# Minibinder variants against a bacterial RCK C-terminal domain

The target is an RCK C-terminal domain-containing protein from Bacteria.

Target sequence: MNVDVTALPGIGVRKDFEVKSGRRVGVVAHRDGDIDLIVSKPDDPDAIAAQVPLSTDEASVLANLLGAPQLVAKLNDDHRDLPGITTRQLAVGDESPYAGRTLGETAMRTRTKTSIVAVMRAGQLHPSPGPDFTFTEGDLLVVVGTPDGLDAAAKILAHG

Starting binder, the first baseline: QEFKNLSKEEKKQLVYQYLLKILVREVIRLFNRYYYGDEDIDEDELWEKLDEIQAESAKEFKAYYKWVESDDDEELYKKIEDYLKQ

This is the structural model for those sequences.
């Protein structure tokens, strides 16, 4: 897979690649830090069919949406023989009371008997977060526990 | 041979995914012992052992970050090769 990097004078840098359908998909990274998501026309890889400006926070959410499900699926495949304990992704949503607050403030261990083993933010994993780890909106948590514990954890992250 | 042909970025991702799999495997096995094992592990022991797993994982990730900053693939390639032979 080859990612093309194209300078756009006065604007920023375009980074894209060709997907199996033949389209080009990628981003324009502006000098001010903003990111545009771009998709080419199906019959003309040099023509833009869609260009969607994303804030830094929106780009982070998209990166997590693309990365976290693939990671969780791989982790669960590795442990199919242990059906009572599983791995799930849980979001710190835009209405979560824990956006801007620490992992420790959730009391997740004692309330749910689950373990937050990693946080995905901006497409990057932060493994083994400590109690002082501060969540932001759009974080996707990789959480291990029983289905009941994970359901409780999801409710806590959503409602407190 | 397939690891050898990977780009540096692809190697980094494979190693990162490997280390995360080990962490999650250890946590899942610990919780399985707590909930369903023959041993009577209490909650304090559960959390103590979980902290031990996380500390060991932190050592592994620390070594990974040092490797990312260096040009020496050979030692890490050997570790991944051994893992893939399991």
């Amino acid at each position: 897979m080859n990612v093309d990097v194209t300078a756009l004078p006065g604007i920023g840098v375009r980074k894209d690649f060709e997907v199996k359908s033949g389209r080009r998909v990628g981003v324009v990274a502006h000098r001010d830090g903003d990111i545009d998501l771009i998709v080419s026309k199906p019959d003309d890889p040099d023509a833009i069919a869609a260009q969607v400006p994303l804030s830094t926070d929106e780009a982070s959410v998209l990166a997590n949406l693309l990365g976290a499900p693939q990671l969780v699926a791989k982790l669960n495949d590795d442990h199919r023989d242990l059906p009572g304990i599983t791995t799930r992704q849980l979001a710190v949503g835009d209405e979560s009371p824990y956006a801007g607050r620490t992992l420790g403030e959730t009391a997740m261990r004692t309330r749910t008997k689950t373990s937050i083993v990693a946080v995905m933010r901006a497409g990057q994993l932060h493994p083994s977060p400590g109690p002082d780890f501060t969540f932001t909106e759009g974080d996707l948590l990789v959480v291990v526990g029983t289905p009941d514990g994970l359901d409780a954890a999801a409710k806590i992250l959503a409602h407190g | 041979q397939e690891f050898k042909n990977l780009s540096k970025e692809e190697k980094k991702q494979l190693v990162y995914q490997y280390l995360l799999k080990i962490l999650v495997r250890e946590v899942i096995r610990l919780f399985n012992r707590y909930y369903y094992g023959d041993e009577d592990i209490d909650e304090d022991e559960l959390w103590e052992k979980l902290d031990e797993i996380q500390a060991e994982s932190a050592k592994e990730f620390k070594a990974y970050y040092k490797w990312v900053e260096s040009d020496d693939d050979e030692e890490l390639y050997k570790k991944i090769e051994d893992y893939l032979k399991q």

Both the structures and the verdicts on binding below were computed by prediction; none of them was measured in an experiment.

## p.Asn32Arg

This mutation sat on helix 1 of the binder. In the starting design, Asn32 made only slight contact with Leu82 and Ile85 of the target. The variant replaced this short, neutral side chain with a long, positively charged one.

The predicted effect was positive, and p.Asn32Arg was carried forward into the baseline. Arg32 lay against target Leu82, Pro83 and Ile85, and its side chain hydrogen-bonded to the backbone of Pro83. Binder Arg25 also shifted, giving up His79 for a salt bridge with target Asp81 and a hydrogen bond to the backbone of Asp78. The likely reason is reach: arginine is long enough to cover the loop and still offer a polar end.

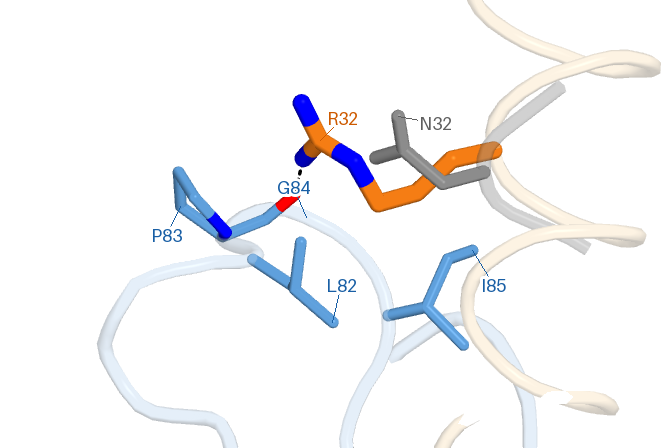
Close-up of p.Asn32Arg with target residues Leu82, Pro83, Gly84 and Ile85; the old side chain is gray, the new one orange and the target blue. The close-ups each come from a single predicted structure, whose polar contacts are dashed; only those that persist from model to model count as bonds in the text.

## p.Arg25Leu + p.Arg32Leu + p.Trp47Gln

Three binder positions changed together. On helix 1, Arg25 formed salt bridges with target Asp78 and Asp81, while Arg32 held the Leu82–Ile85 loop. On helix 2, Trp47 covered target Arg109 and Lys113.

Predicted binding was reduced. Leu25 touched only His79, and Leu32 kept Leu82 and Ile85 but not the hydrogen bond to Pro83. Gln47 hydrogen-bonded to Arg109 and lost its contact with Lys113. Two positive charges near target acids were gone, which probably hurt, but the variant cannot say which mutation mattered most.

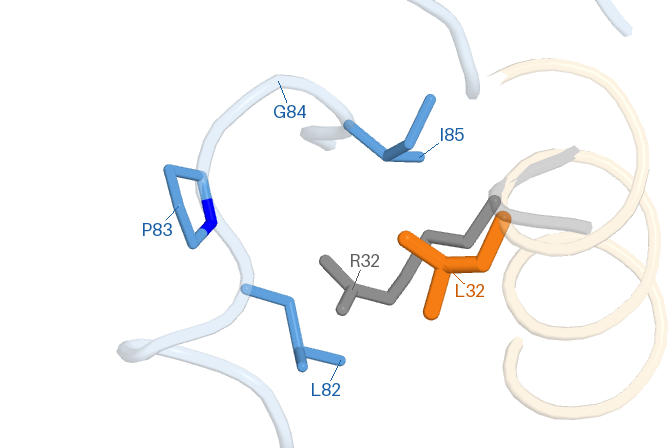
Close-up of p.Arg32Leu with target residues Leu82, Pro83, Gly84 and Ile85.

## p.Tyr34Asp

Tyr34, on helix 1 of the binder, rested its ring against target Lys113. The mutation swapped that aromatic ring for a small acid facing the same lysine.

By the score, this variant was inferior to the baseline. Asp34 did form a salt bridge with Lys113, but binder Glu43 lost the one it had made with that same lysine. A plausible reading is that the new charge replaced an existing interaction rather than adding one, at the cost of the tyrosine's contact.

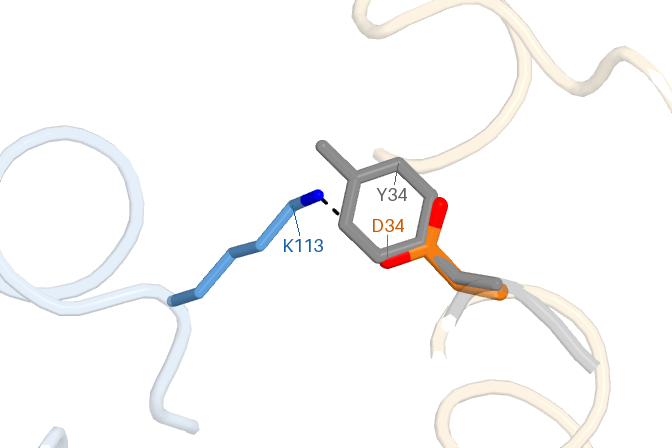
Close-up of p.Tyr34Asp with target residue Lys113.

## p.Phe31Leu

Phe31 lay in the middle of the helix 1 contact surface. Its ring met target Ile85, Lys113, Thr114, Ser115, Val144 and Gly145. Leucine is also hydrophobic, but smaller and not aromatic.

Predicted binding was essentially unchanged, so the baseline stayed as it was. Leu31 touched fewer residues, yet kept the two most hydrophobic ones, Ile85 and Val144. Holding on to that pair may be why the smaller side chain was tolerated.

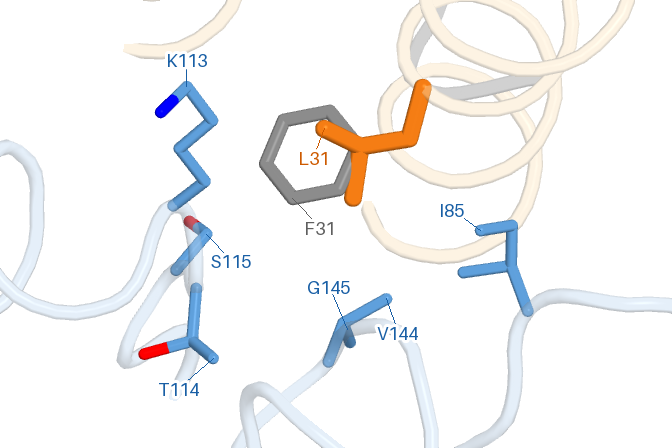
Close-up of p.Phe31Leu with target residues Ile85, Lys113, Thr114, Ser115, Val144 and Gly145.

## p.Gln54Arg

On helix 2, the binder's Gln54 brushed target Arg109, Ser115, Ile116 and Ser128 without a firm contact. The mutation introduced a longer side chain with a positive charge.

The score put this variant level with the baseline, which was kept. Arg54 hydrogen-bonded to Ser115 and to the backbone of Ile116 and Pro129. These extra polar contacts brought no predicted gain, and the contacts alone do not explain why.

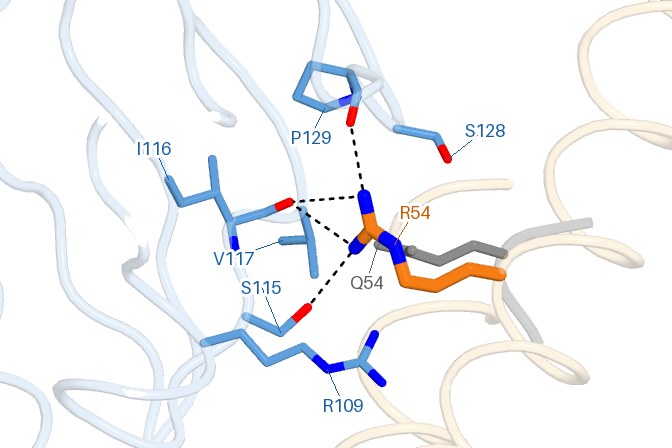
Close-up of p.Gln54Arg with target residues Arg109, Ser115, Ile116, Val117, Ser128 and Pro129.

## p.Gln17Ile + p.Arg25Phe + p.Tyr35Ala

All three mutations fell on helix 1. Gln17 came only lightly near target Lys74. Arg25 paired with the acids Asp78 and Asp81, and Tyr35 covered Ile85, Lys113 and Thr146.

The predicted effect was strongly negative. Neither Phe25 nor Ala35 held a lasting contact with the target, and Ile17 made only a faint one with Leu71. Losing a charged contact and an aromatic one together is the probable cause, though their shares cannot be separated.

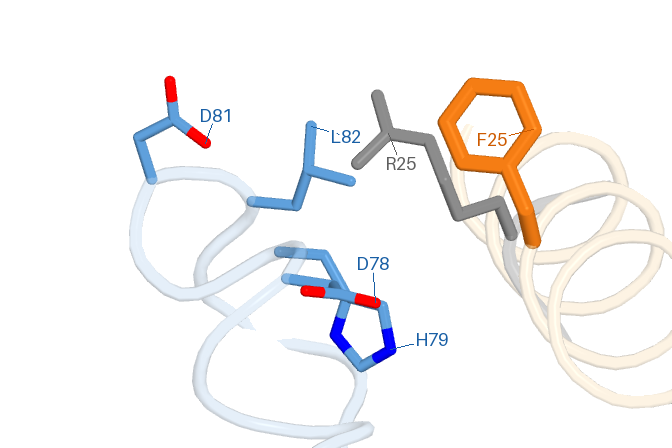
Close-up of p.Arg25Phe with target residues Asp78, His79, Asp81 and Leu82.

## p.Leu50Phe

Leu50, on helix 2 of the binder, sat against target Ser115. Phenylalanine kept the position hydrophobic but made it bulkier.

This variant was inferior by the score. Phe50 still touched Ser115, but changes appeared elsewhere: Arg25 lost its salt bridge with Asp81, and Phe31 no longer reached Thr114 or Ser115. The larger ring may have disturbed its surroundings, although the contacts do not prove it.

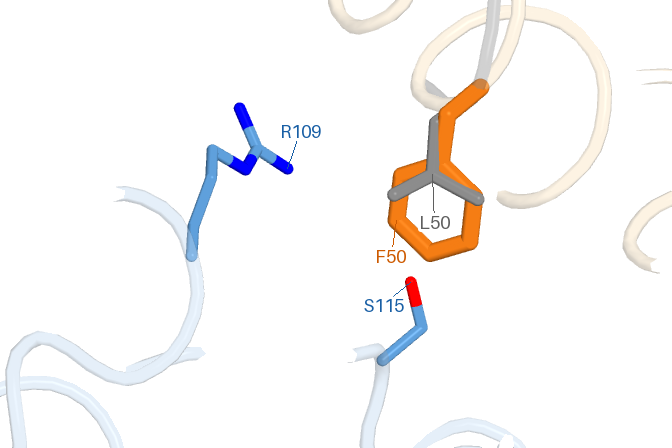
Close-up of p.Leu50Phe with target residues Arg109 and Ser115.

## p.Tyr16Pro + p.Leu20Glu + p.Ser57Lys

Two of these mutations were on helix 1. Tyr16 touched target Leu125 and Pro127 and hydrogen-bonded to the backbone of Leu125, while Leu20 sat among Leu71, Leu75 and Leu125. On helix 2, Ser57 grazed Ser128.

Predicted binding was reduced by a wide margin. Pro16 kept only a trace of contact with Leu125, Glu20 kept Leu125 alone, and Lys57 was little different from the serine. A negative charge among leucines is unfavorable, and proline tends to disrupt helices; either or both could account for the drop.

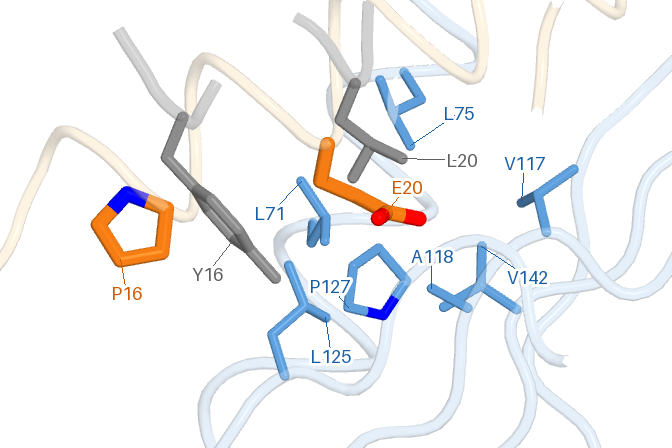
Close-up of p.Tyr16Pro and p.Leu20Glu with target residues Leu71, Leu75, Val117, Ala118, Leu125, Pro127 and Val142.

## p.Val27Trp + p.Tyr36His + p.Gln54Ser

On helix 1, Val27 met target Val144, and Tyr36 lay over Gly84 and Ile85. Gln54, on helix 2, made only loose contacts around Ser115. The mutations placed a much larger side chain at 27 and smaller ones at 36 and 54.

The variant was far inferior by the score. Trp27 actually touched more of the target, reaching Ser115, Val117 and Val144. His36 hydrogen-bonded to the backbone of Pro83 but lost the tyrosine's contacts, and Ser54 touched nothing lasting. Tryptophan's bulk may have been too much for the site, but three simultaneous changes leave the cause open.

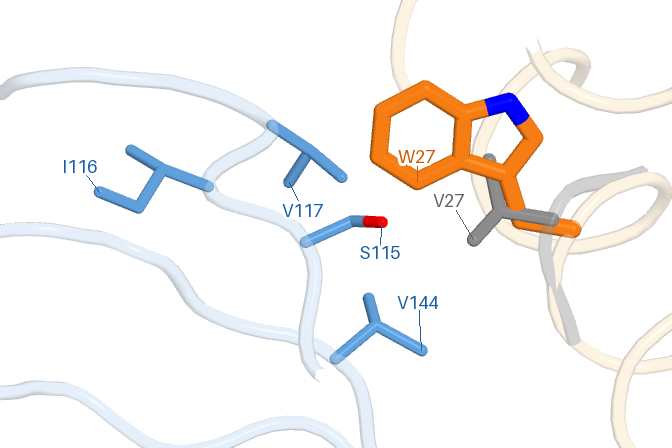
Close-up of p.Val27Trp with target residues Ser115, Ile116, Val117 and Val144.

## p.Tyr18Phe + p.Leu50Ile + p.Gln54Glu

Tyr18, on helix 1, had no lasting contact with the target. On helix 2, Leu50 rested on Ser115, and Gln54 loosely approached Arg109, Ser115, Ile116 and Ser128.

The predicted effect was negative. Phe18 remained clear of the target, and Ile50 made weaker contact than leucine had. Glu54 gained a hydrogen bond to Ser115 and a contact with Ser128. Meanwhile, Arg25 lost its polar contacts with Asp78 and Asp81. The contacts do not show which mutation was responsible.

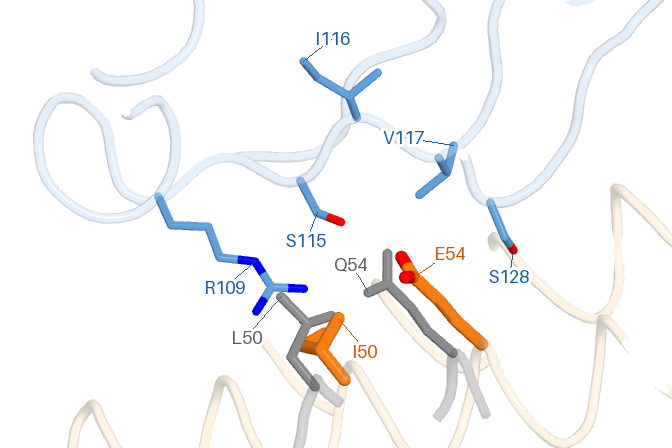
Close-up of p.Leu50Ile and p.Gln54Glu with target residues Arg109, Ser115, Ile116, Val117 and Ser128.

## p.Phe31Val

This variant returned to Phe31, whose ring spanned target residues from Ile85 to Gly145. Valine is hydrophobic too, but shorter than either phenylalanine or leucine.

Predicted binding was reduced. Val31 kept Ile85 only and lost Val144, which Leu31 had retained. Too little hydrophobic reach is the likely explanation.

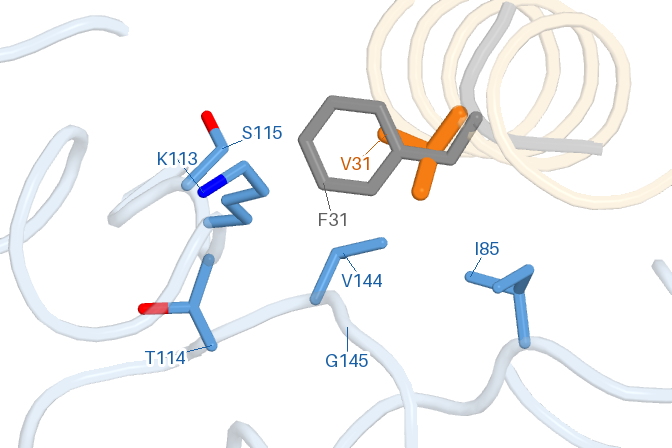
Close-up of p.Phe31Val with target residues Ile85, Lys113, Thr114, Ser115, Val144 and Gly145.

## p.Val24Ile + p.Arg32Met + p.Tyr36Gln

All three positions were on helix 1. Val24 touched target Leu75, Arg32 spanned Leu82, Pro83 and Ile85, and Tyr36 covered Gly84 and Ile85.

By the score, the variant was much inferior. Ile24 kept Leu75 and added Val117, whereas Met32 lost Pro83 and its hydrogen bond, and Gln36 had no lasting contact. Binder Lys21 also gave up its salt bridge with Asp78. The weakened hold on the Leu82–Ile85 loop is a reasonable suspect, but not an isolated one.

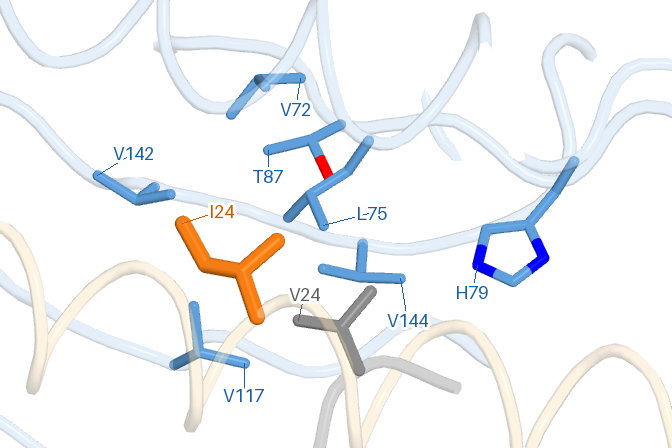
Close-up of p.Val24Ile with target residues Val72, Leu75, His79, Thr87, Val117, Val142 and Val144.

## p.Arg32Met

Here the methionine was tried alone. The baseline's Arg32 combined contacts with Leu82, Pro83 and Ile85 with a hydrogen bond to the backbone of Pro83.

The predicted effect was negative. Met32 touched only Ile85, and Arg25 lost its polar contacts with Asp78 and Asp81. Methionine is flexible and hydrophobic but uncharged, so it probably could not replace the arginine's polar role.

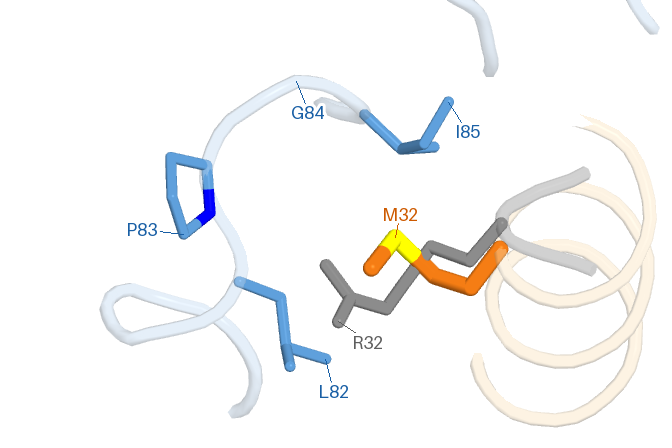
Close-up of p.Arg32Met with target residues Leu82, Pro83, Gly84 and Ile85.

## p.Arg32Lys

The same arginine was next replaced by lysine, which keeps the positive charge on a different end group.

Predicted binding was again reduced relative to the baseline. Lys32 stayed near Leu82 and Ile85 and formed a salt bridge with Asp81, but the hydrogen bond to Pro83 was absent. Charge alone therefore seems not to have been enough at this position.

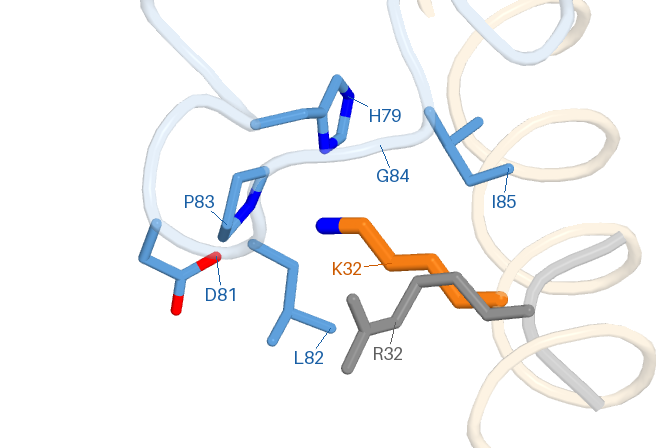
Close-up of p.Arg32Lys with target residues His79, Asp81, Leu82, Pro83, Gly84 and Ile85.

## p.Phe3Lys + p.Tyr35Phe + p.Tyr65Glu

Phe3, in the binder's leading loop, had no lasting contact with the target. Tyr35, on helix 1, covered Ile85, Lys113 and Thr146. Tyr65, on helix 2, just grazed Pro127.

This variant was superior by the score, and all three mutations joined the baseline. Phe35 kept every contact of the tyrosine, so its hydroxyl was apparently not needed for them. Lys3 and Glu65 made no lasting contact. Nearby, Tyr36 gained a hydrogen bond to the backbone of Gly84. The contacts do not show how the gain divides among the three.

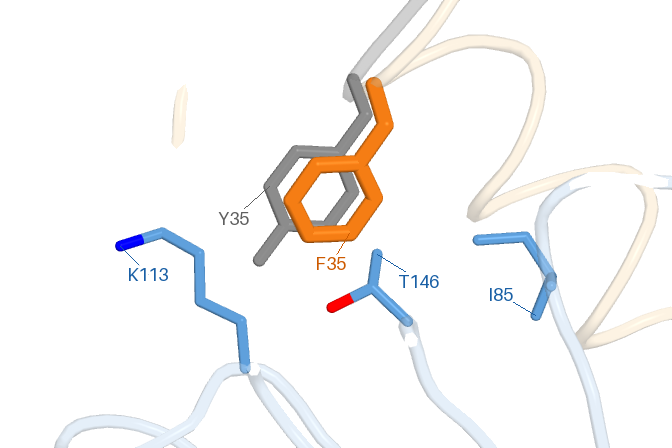
Close-up of p.Tyr35Phe with target residues Ile85, Lys113 and Thr146.

## p.Leu23Met

Leu23, on helix 1 of the binder, sat against target Val117. Methionine offered a similar hydrophobic character with a more flexible chain.

Predicted binding was unchanged, and the leucine stayed. Met23 kept Val117, while Phe61 on helix 2 lost its contact with Pro127. The like-for-like chemistry fits the flat result.

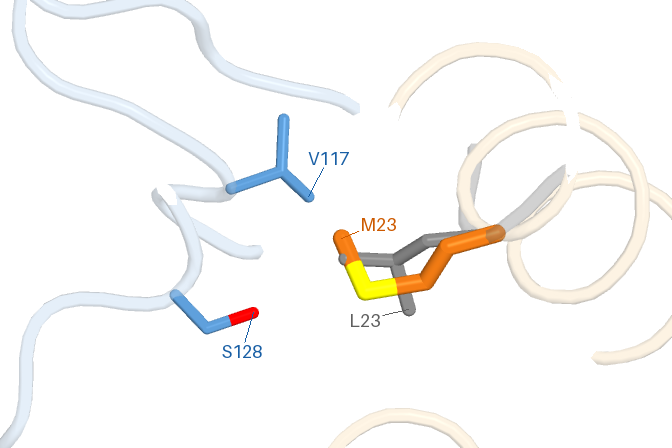
Close-up of p.Leu23Met with target residues Val117 and Ser128.

## p.Glu9Asn + p.Glu52Arg + p.Ser57Ala

Glu9, on helix 1, lightly touched target Gln124. On helix 2, Glu52 had no lasting contact and Ser57 only skimmed Ser128.

The score barely distinguished this variant from the baseline, which was retained. Asn9 gained a hydrogen bond to Gln124, Arg52 remained out of contact, and Ala57 lost the faint touch on Ser128. These positions appear to lie at the margin of the interface.

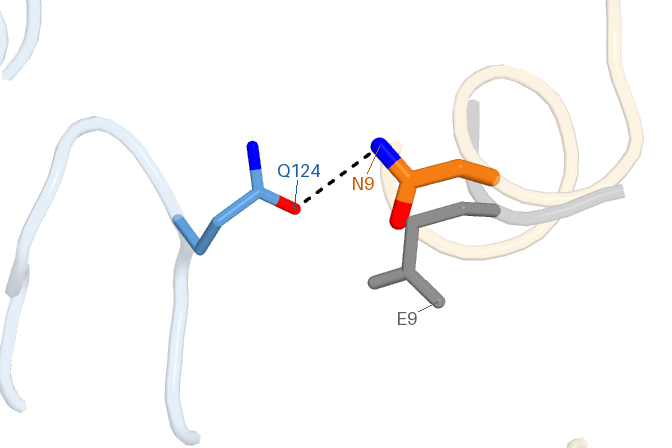
Close-up of p.Glu9Asn with target residue Gln124.

## The final design

The best design carried p.Asn32Arg, p.Phe3Lys, p.Tyr35Phe and p.Tyr65Glu, and was far superior to the starting binder by the score. Its actual binding remains unknown.

Final sequence: QEKKNLSKEEKKQLVYQYLLKILVREVIRLFRRYFYGDEDIDEDELWEKLDEIQAESAKEFKAYEKWVESDDDEELYKKIEDYLKQ

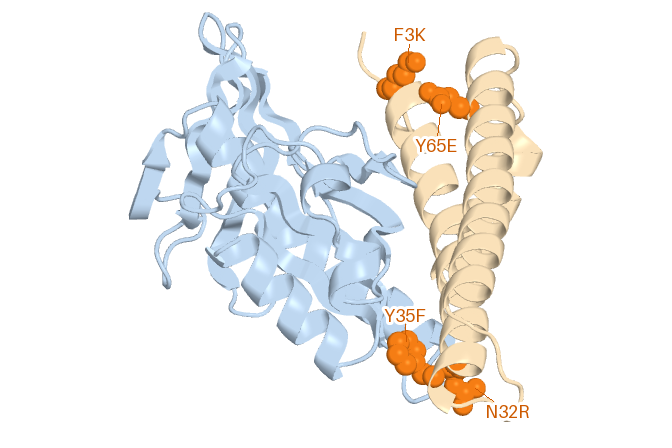
The whole final complex, with the target in pale blue, the binder in pale orange and the side chains that differ from the start as orange spheres.

## What this target wants from a binder

The predictions favor a hydrophobic face on helix 1. Leu20, Leu23, Val24, Val27, Ile28 and Phe31 of the binder meet target residues that include Leu71, Leu75, Ile85, Val117, Leu125 and Val144. Position 31 needs reach: leucine matched phenylalanine, but valine fell short. Position 23 accepted methionine. A charge at 20 and tryptophan at 27 are best avoided, though both were tested only alongside other mutations.

At the Leu82–Ile85 loop, position 32 gave the clearest lesson. Arginine outscored asparagine, methionine and lysine in single mutations, and only arginine combined contact along the loop with the hydrogen bond to Pro83. Aromatic residues are favored beside it at 35 and 36, where alanine, histidine and glutamine appeared only in losing combinations.

On helix 2, the predictions favor Glu43 facing target Lys113, Asp51 facing Arg109 and Trp47 lying across both. Tyr34 should stay aromatic rather than add a second acid near Lys113. Leucine looks best at 50, since phenylalanine was worse alone and isoleucine was worse in company. Position 54 gained nothing from arginine, despite its new hydrogen bonds: a longer list of contacts did not by itself mean better predicted binding.